# A helical minibinder on a TROVE domain-containing protein

The surface our binder covered was largely helical, with aromatic and oily side chains set among charged ones. It belonged to a TROVE domain-containing protein from Chitinophagaceae, and the sequence may represent just one domain.

Here is the target: MSLSGNKKKVDVIDKVLEACYQYNKDALFVMSLMHQYEERGSLSKKQLEGLVAKARKVPDMPVGWLAAVEAIILKMPTRDKTPIDLNKQTVTDPYEKWANQCKAILQRYPGHKRVVYFDDLLQQHKPFSSIEQQELEKFYKLLIEQKK

And here is the 93-residue starting binder: SELERRRREYEEFIRELMEYVLDLLRAVEGVDEGELERIMRENAGDPEELAFQILMLALEHMPPSRRHAAFQGFRRRFREVKRARQAILRLLQ

In silico complex, binder last:
Amino acid sequence: MSLSGNKKKVDVIDKVLEACYQYNKDALFVMSLMHQYEERGSLSKKQLEGLVAKARKVPDMPVGWLAAVEAIILKMPTRDKTPIDLNKQTVTDPYEKWANQCKAILQRYPGHKRVVYFDDLLQQHKPFSSIEQQELEKFYKLLIEQKK
Amino acid sequence: SELERRRREYEEFIRELMEYVLDLLRAVEGVDEGELERIMRENAGDPEELAFQILMLALEHMPPSRRHAAFQGFRRRFREVKRARQAILRLLQ
């Protein structure tokens, strides 16, 4: 099951995606799903339903692969609760969270060069890369949450 | 330091990926500037997602026969970015 990690030898979603792509190499929908699946390791219920619809049109698509993806879809919850939380919280939650983390760290470690750099980015309203976000989270965990 | 070297490598791969997708975007016509501006604004904090969204905008305006090669070029470069990111994350453990 790709939803919980990347430890399976055979990944049926990846197989279906690749077969759809080989059948129609200019399909923007399939390309988008391939990228999201490669990056995130999962697709939403609606995305998987759309994938199955495309896959049914592929003449050589193994019926067992389709059945496996359909079984995955049946186990998934309704999609009322995912990405909408991020859309409603994007600007406020990320910048406020990062600003609070930088402030907490710099109160105790005012000479921390990397966190000073992050604070400078926030003051300029510049974006954090995904690595920078994870670095700040790591520093906060080690320097503020871990007091041992 | 090893971490600083890995950060520089990541930044180089991100720059190369972004240059690639921007070159694709410059080569197509009919791109709505408002759509591009929205993509830039919504993804300002995530250069990997920004590069992907720029790719998709370029593919949409690209002749279908050229989409496969453009997408594969993106995938190769994105995998370098991902590998560099993982190397950094491993050092941060």

Each trial mutated the working design, meaning the best binder so far. All structures and changes in binding here were predicted, and none was measured.

## The far end of helix 4

We begin with I88K, which was predicted to be tolerated. Near the end of the binder's fourth helix, Ile88 had rested against the target's Ile131. Lysine found no lasting partner, the binder shifted, and its Arg7 lost contact with the target's Arg114 and Glu135. These contacts seemed dispensable, and we kept isoleucine.

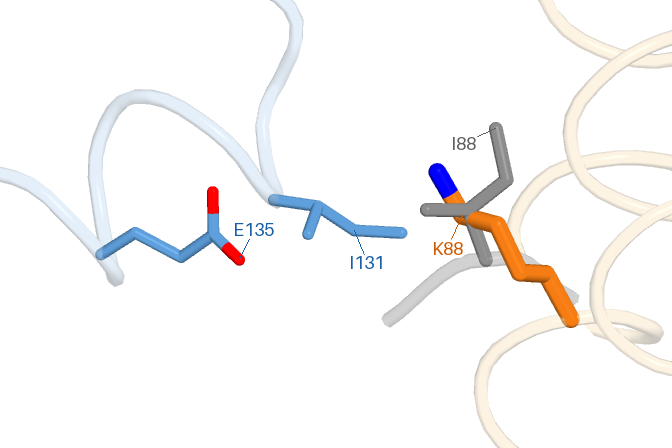
I88K near the target's Ile131 and Glu135, with the old side chain in gray, the new in orange and target residues in blue. Here and below, any dashes link polar atoms that lie close in one sampled model; the text counts only contacts that most of the models share.

## Helices 3 and 4 along the target

F52H came out behind in the prediction. On binder helix 3, Phe52 had lain across the target's Ser32 and His35, whereas histidine reached only His35. The smaller, more polar ring probably covered this patch less well.

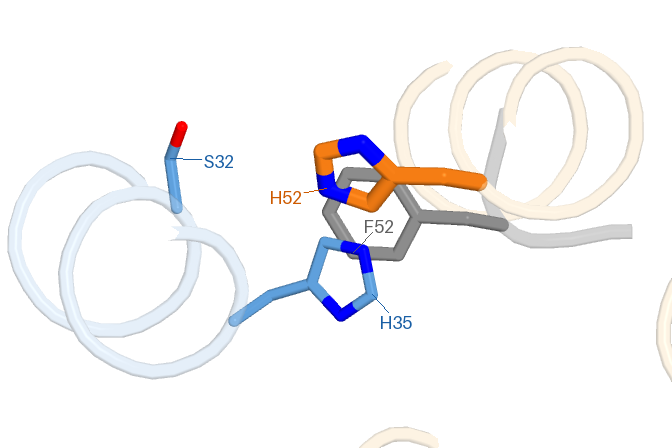
F52H beside the target's Ser32 and His35.

R67A was computed to be unfavorable. Arg67, on binder helix 4, had leaned against the target's Asp26 and Leu28 and hydrogen-bonded to the Asp26 backbone. Alanine offers neither that reach nor a side-chain donor, which may explain why the binder could no longer be placed reliably.

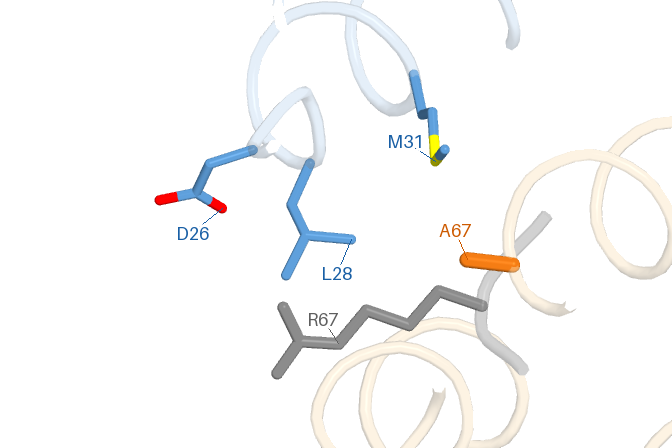
R67A with the target's Asp26, Leu28 and Met31.

Next door, H68S was predicted to be tolerated. The binder's His68 had hydrogen-bonded to the target's Tyr21 and touched both Tyr21 and Lys25. Serine preserved hydrogen bonding and the Lys25 contact, perhaps enough to replace the ring, although some contacts with the target's Arg114, Ser129 and Gln133 disappeared. Histidine stayed.

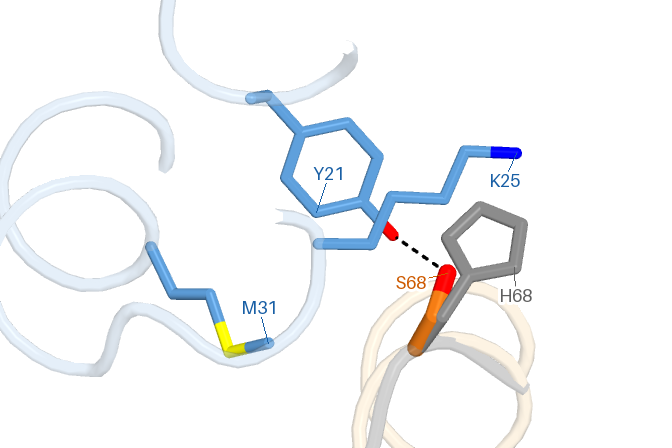
H68S near the target's Tyr21, Lys25 and Met31, with the old binder overlaid on the new pose.

F52M was disfavored by the calculation. Where the binder's phenylalanine had covered the target's Ser32 and His35, methionine left the binding arrangement uncertain. Taken with the histidine result, this suggested that the site preferred a ring that was both flat and hydrophobic.

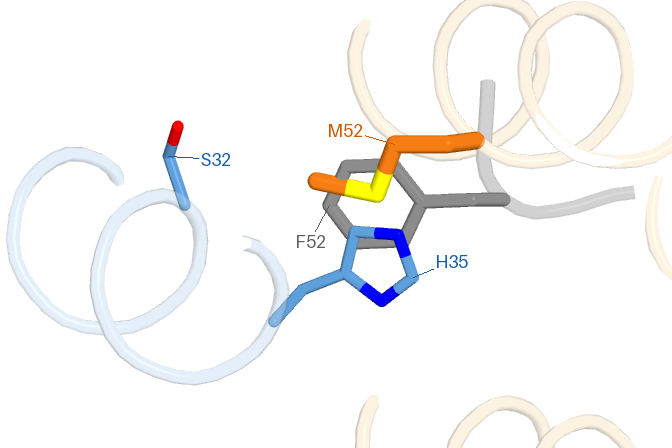
F52M beside the target's Ser32 and His35.

F52T+Q72I+F78H was predicted to be severely damaging. It removed the binder's ring at 52, the hydrogen bond from its Gln72 to the target's Tyr21, and the phenylalanine at 78 that lay against the target's His35 and Glu39. No convincing complex emerged, and we could not divide the blame among the mutations.

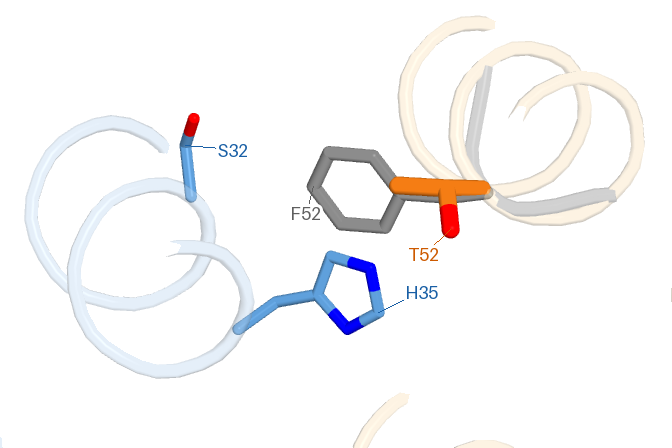
F52T and the target's Ser32 and His35, with the variant overlaid on the earlier design's pose.

## The margins of the interface

I88L was computed to be neutral. Leucine, though as oily as the binder's Ile88, did not maintain its contact with the target's Ile131. As with lysine, the loss appeared to matter little, and the working design stood.

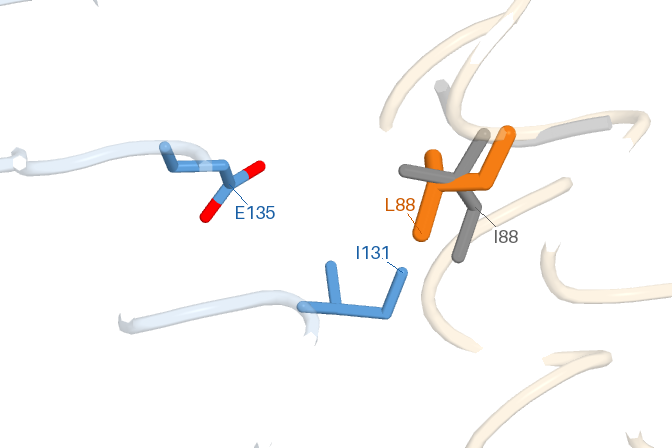
I88L near the target's Ile131 and Glu135.

E49R came out ahead in the prediction and entered the working design. Neither side chain at this position on binder helix 3 held a persistent contact with the target. The charge was reversed, but the contacts did not explain the gain.

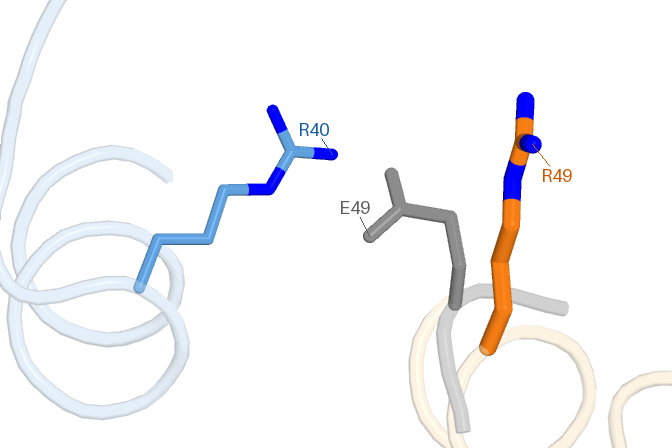
E49R and the target's Arg40.

The calculation was indifferent to Q86E. Neither glutamine nor glutamate here on binder helix 4 engaged the target consistently, so the added charge presumably had little to act on. We left it out.

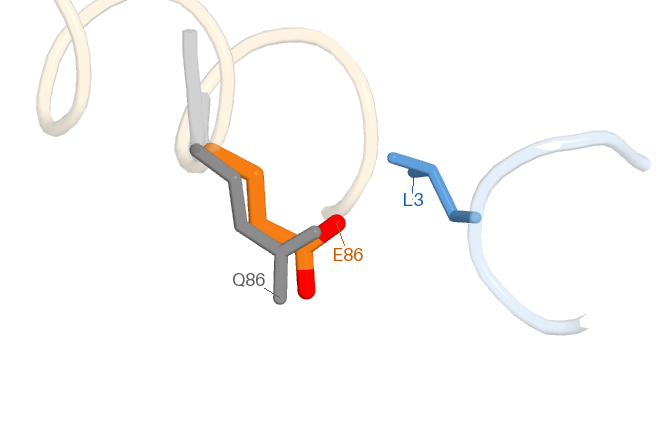
Q86E and the target's Leu3.

E29S was predicted to be advantageous and was carried forward. It exchanged an acid for a small, uncharged residue in a binder loop. Both stayed clear of the target, leaving the improvement unexplained by contacts.

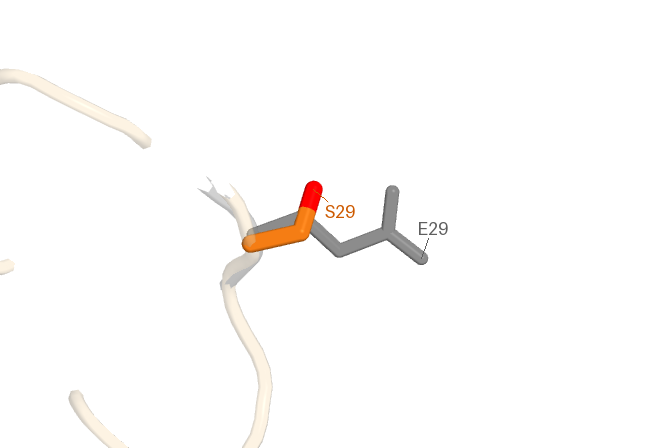
E29S, with the old binder overlaid on the new pose and no target residue close enough to draw.

## Helix 4 and its neighbors

E11D+R75A+R79H came out far behind in the prediction. Glu11, on binder helix 1, had only grazed the target's Ser129. On helix 4, however, Arg75 had by now formed a salt bridge with the target's Glu18, and Arg79 another with Glu38. The variant had no dependable placement. Losing two charge pairs was a plausible cause, though no mutation was tested alone.

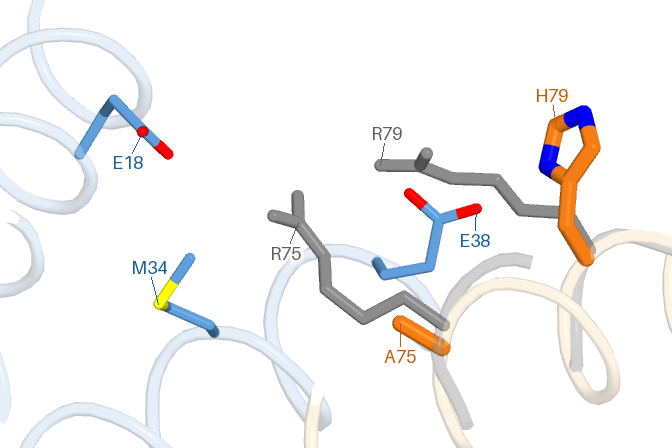
R75A and R79H with the target's Glu18, Met34 and Glu38.

M56F+H68G+R79D was computed to be strongly unfavorable. The binder's Met56 had nestled against the target's Leu28, His68 against Tyr21 and Lys25, and Arg79 against Glu38. The variant could not be positioned with confidence. A bulkier ring, a helix-loosening glycine and an acid facing an acid could each have contributed.

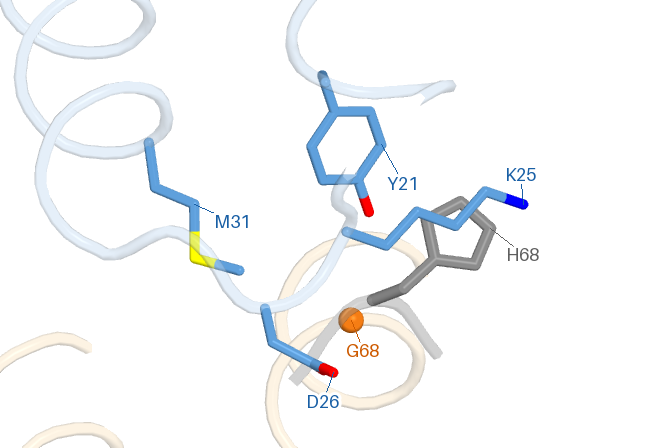
H68G among the target's Tyr21, Lys25, Asp26 and Met31.

R85G was predicted to be tolerated. Arg85, late in binder helix 4, had touched the target's Ile131 and Gln134, while glycine merely brushed Ile131. This end of the helix again seemed to contribute little, and arginine remained.

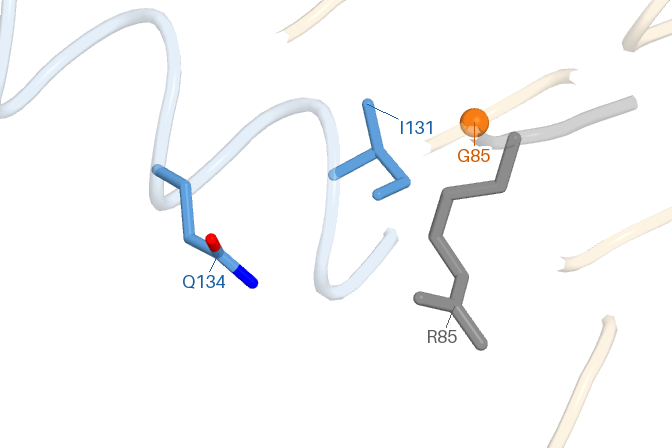
R85G near the target's Ile131 and Gln134.

V21A+P63M+F78Y was favored by the calculation, and all three mutations joined the working design. Binder positions 21, in helix 1, and 63, in a loop, had no regular target partner before or after. Tyr78 added a hydroxyl while keeping phenylalanine's contacts with the target's His35, Glu38 and Glu39. The binder also shifted, taking its Phe74 off His35 and its Glu48 away from the like-charged Glu39. Relieving that repulsion may have helped, but no single mutation could be credited.

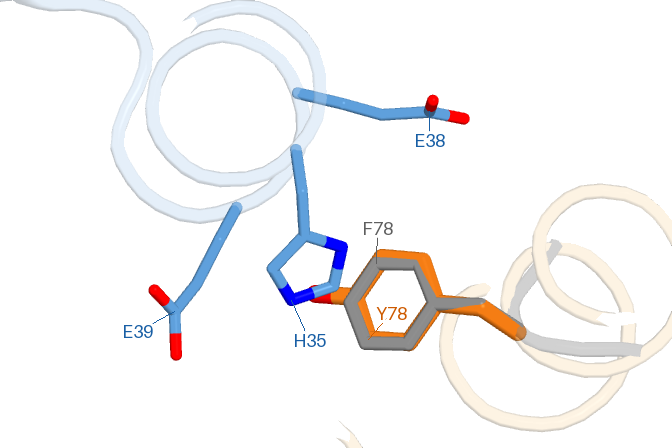
F78Y with the target's His35, Glu38 and Glu39, the old binder overlaid on the new pose.

R67H was predicted to be damaging. The binder's Arg67 now touched the target's Asp26 and Leu28 without its earlier backbone hydrogen bond. Histidine kept both contacts and restored that bond, but the binder moved, bringing its Asp46 near the target's Glu39, another acid. Since alanine had also fallen behind, arginine's length or positive charge probably mattered more than the hydrogen bond.

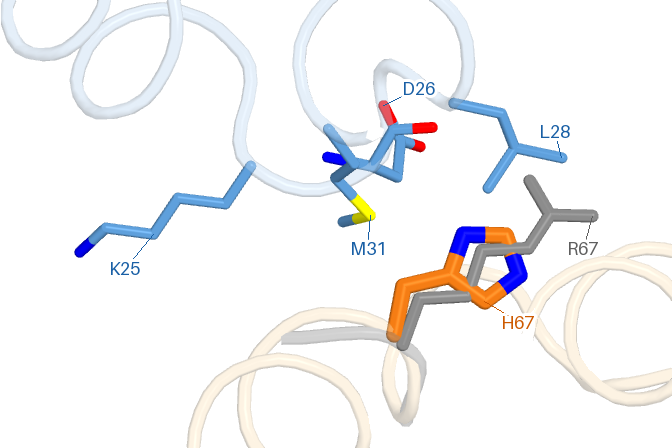
R67H with the target's Lys25, Asp26, Leu28 and Met31, the old binder overlaid on the new pose.

D46S was computed to be neutral. In the working design, this binder loop position had no sustained target contact, and serine made none either. Removing the acid offered no evident benefit, so aspartate stayed.

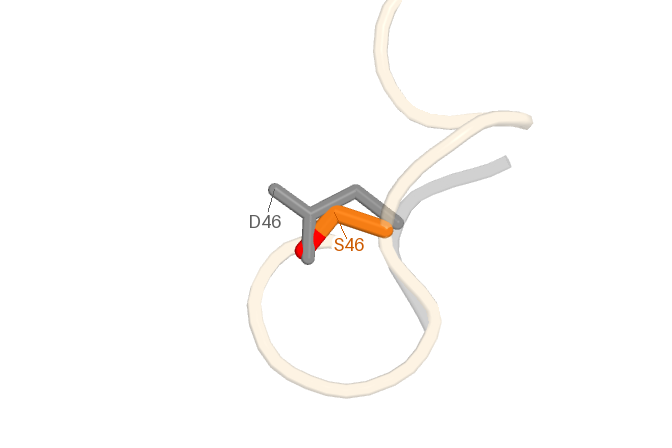
D46S, with the old binder overlaid on the new pose and no target residue close enough to draw.

## The interface as a whole

The best design carried V21A+E29S+E49R+P63M+F78Y and came out far ahead of the start in the prediction, with a confidently modelled interface.

Its sequence was: SELERRRREYEEFIRELMEYALDLLRAVSGVDEGELERIMRENAGDPERLAFQILMLALEHMMPSRRHAAFQGFRRRYREVKRARQAILRLLQ

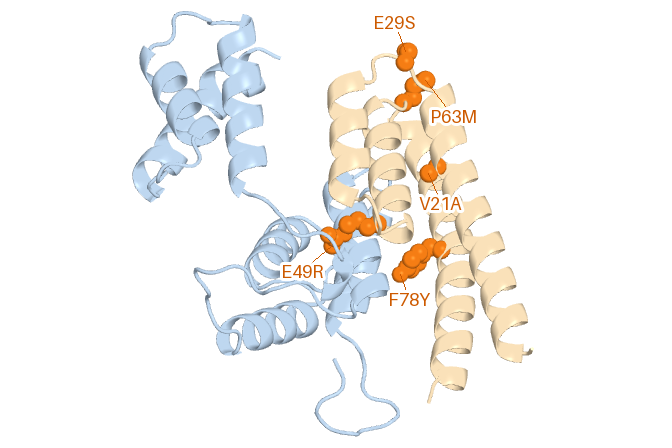
The final complex, with the target in pale blue, the binder in pale orange and side chains that differ from the start as orange spheres.

So what did this target want? The predictions favored binder helices 3 and 4 lying along the target from Tyr21 to Glu39. The clearest preferences were phenylalanine at binder position 52, over the target's Ser32 and His35, and arginine at 67, beside Asp26 and Leu28. Position 68 accepted histidine or serine, both able to hydrogen-bond to the target's Tyr21.

Other features were retained without being tested alone. The binder's hydrophobic Met56 and Leu59 covered the target's Leu28, its Phe71 met Tyr21, Met31 and Met34, and its polar Gln72 bonded to Tyr21. An aromatic ring at binder position 78 lay over the target's His35, while the basic Arg79 and Lys82 engaged Glu38.

The predictions also favored the binder's Ser29 and Arg49 for reasons the contacts did not reveal, with Arg49 even ending up near the target's like-charged Arg40 and Lys88. They gave little weight to contacts around the target's Ile131. They argued against replacing the binder's Phe52 or Arg67, against removing several central contacts together and, more tentatively, against bringing acids toward the target's Glu38 and Glu39.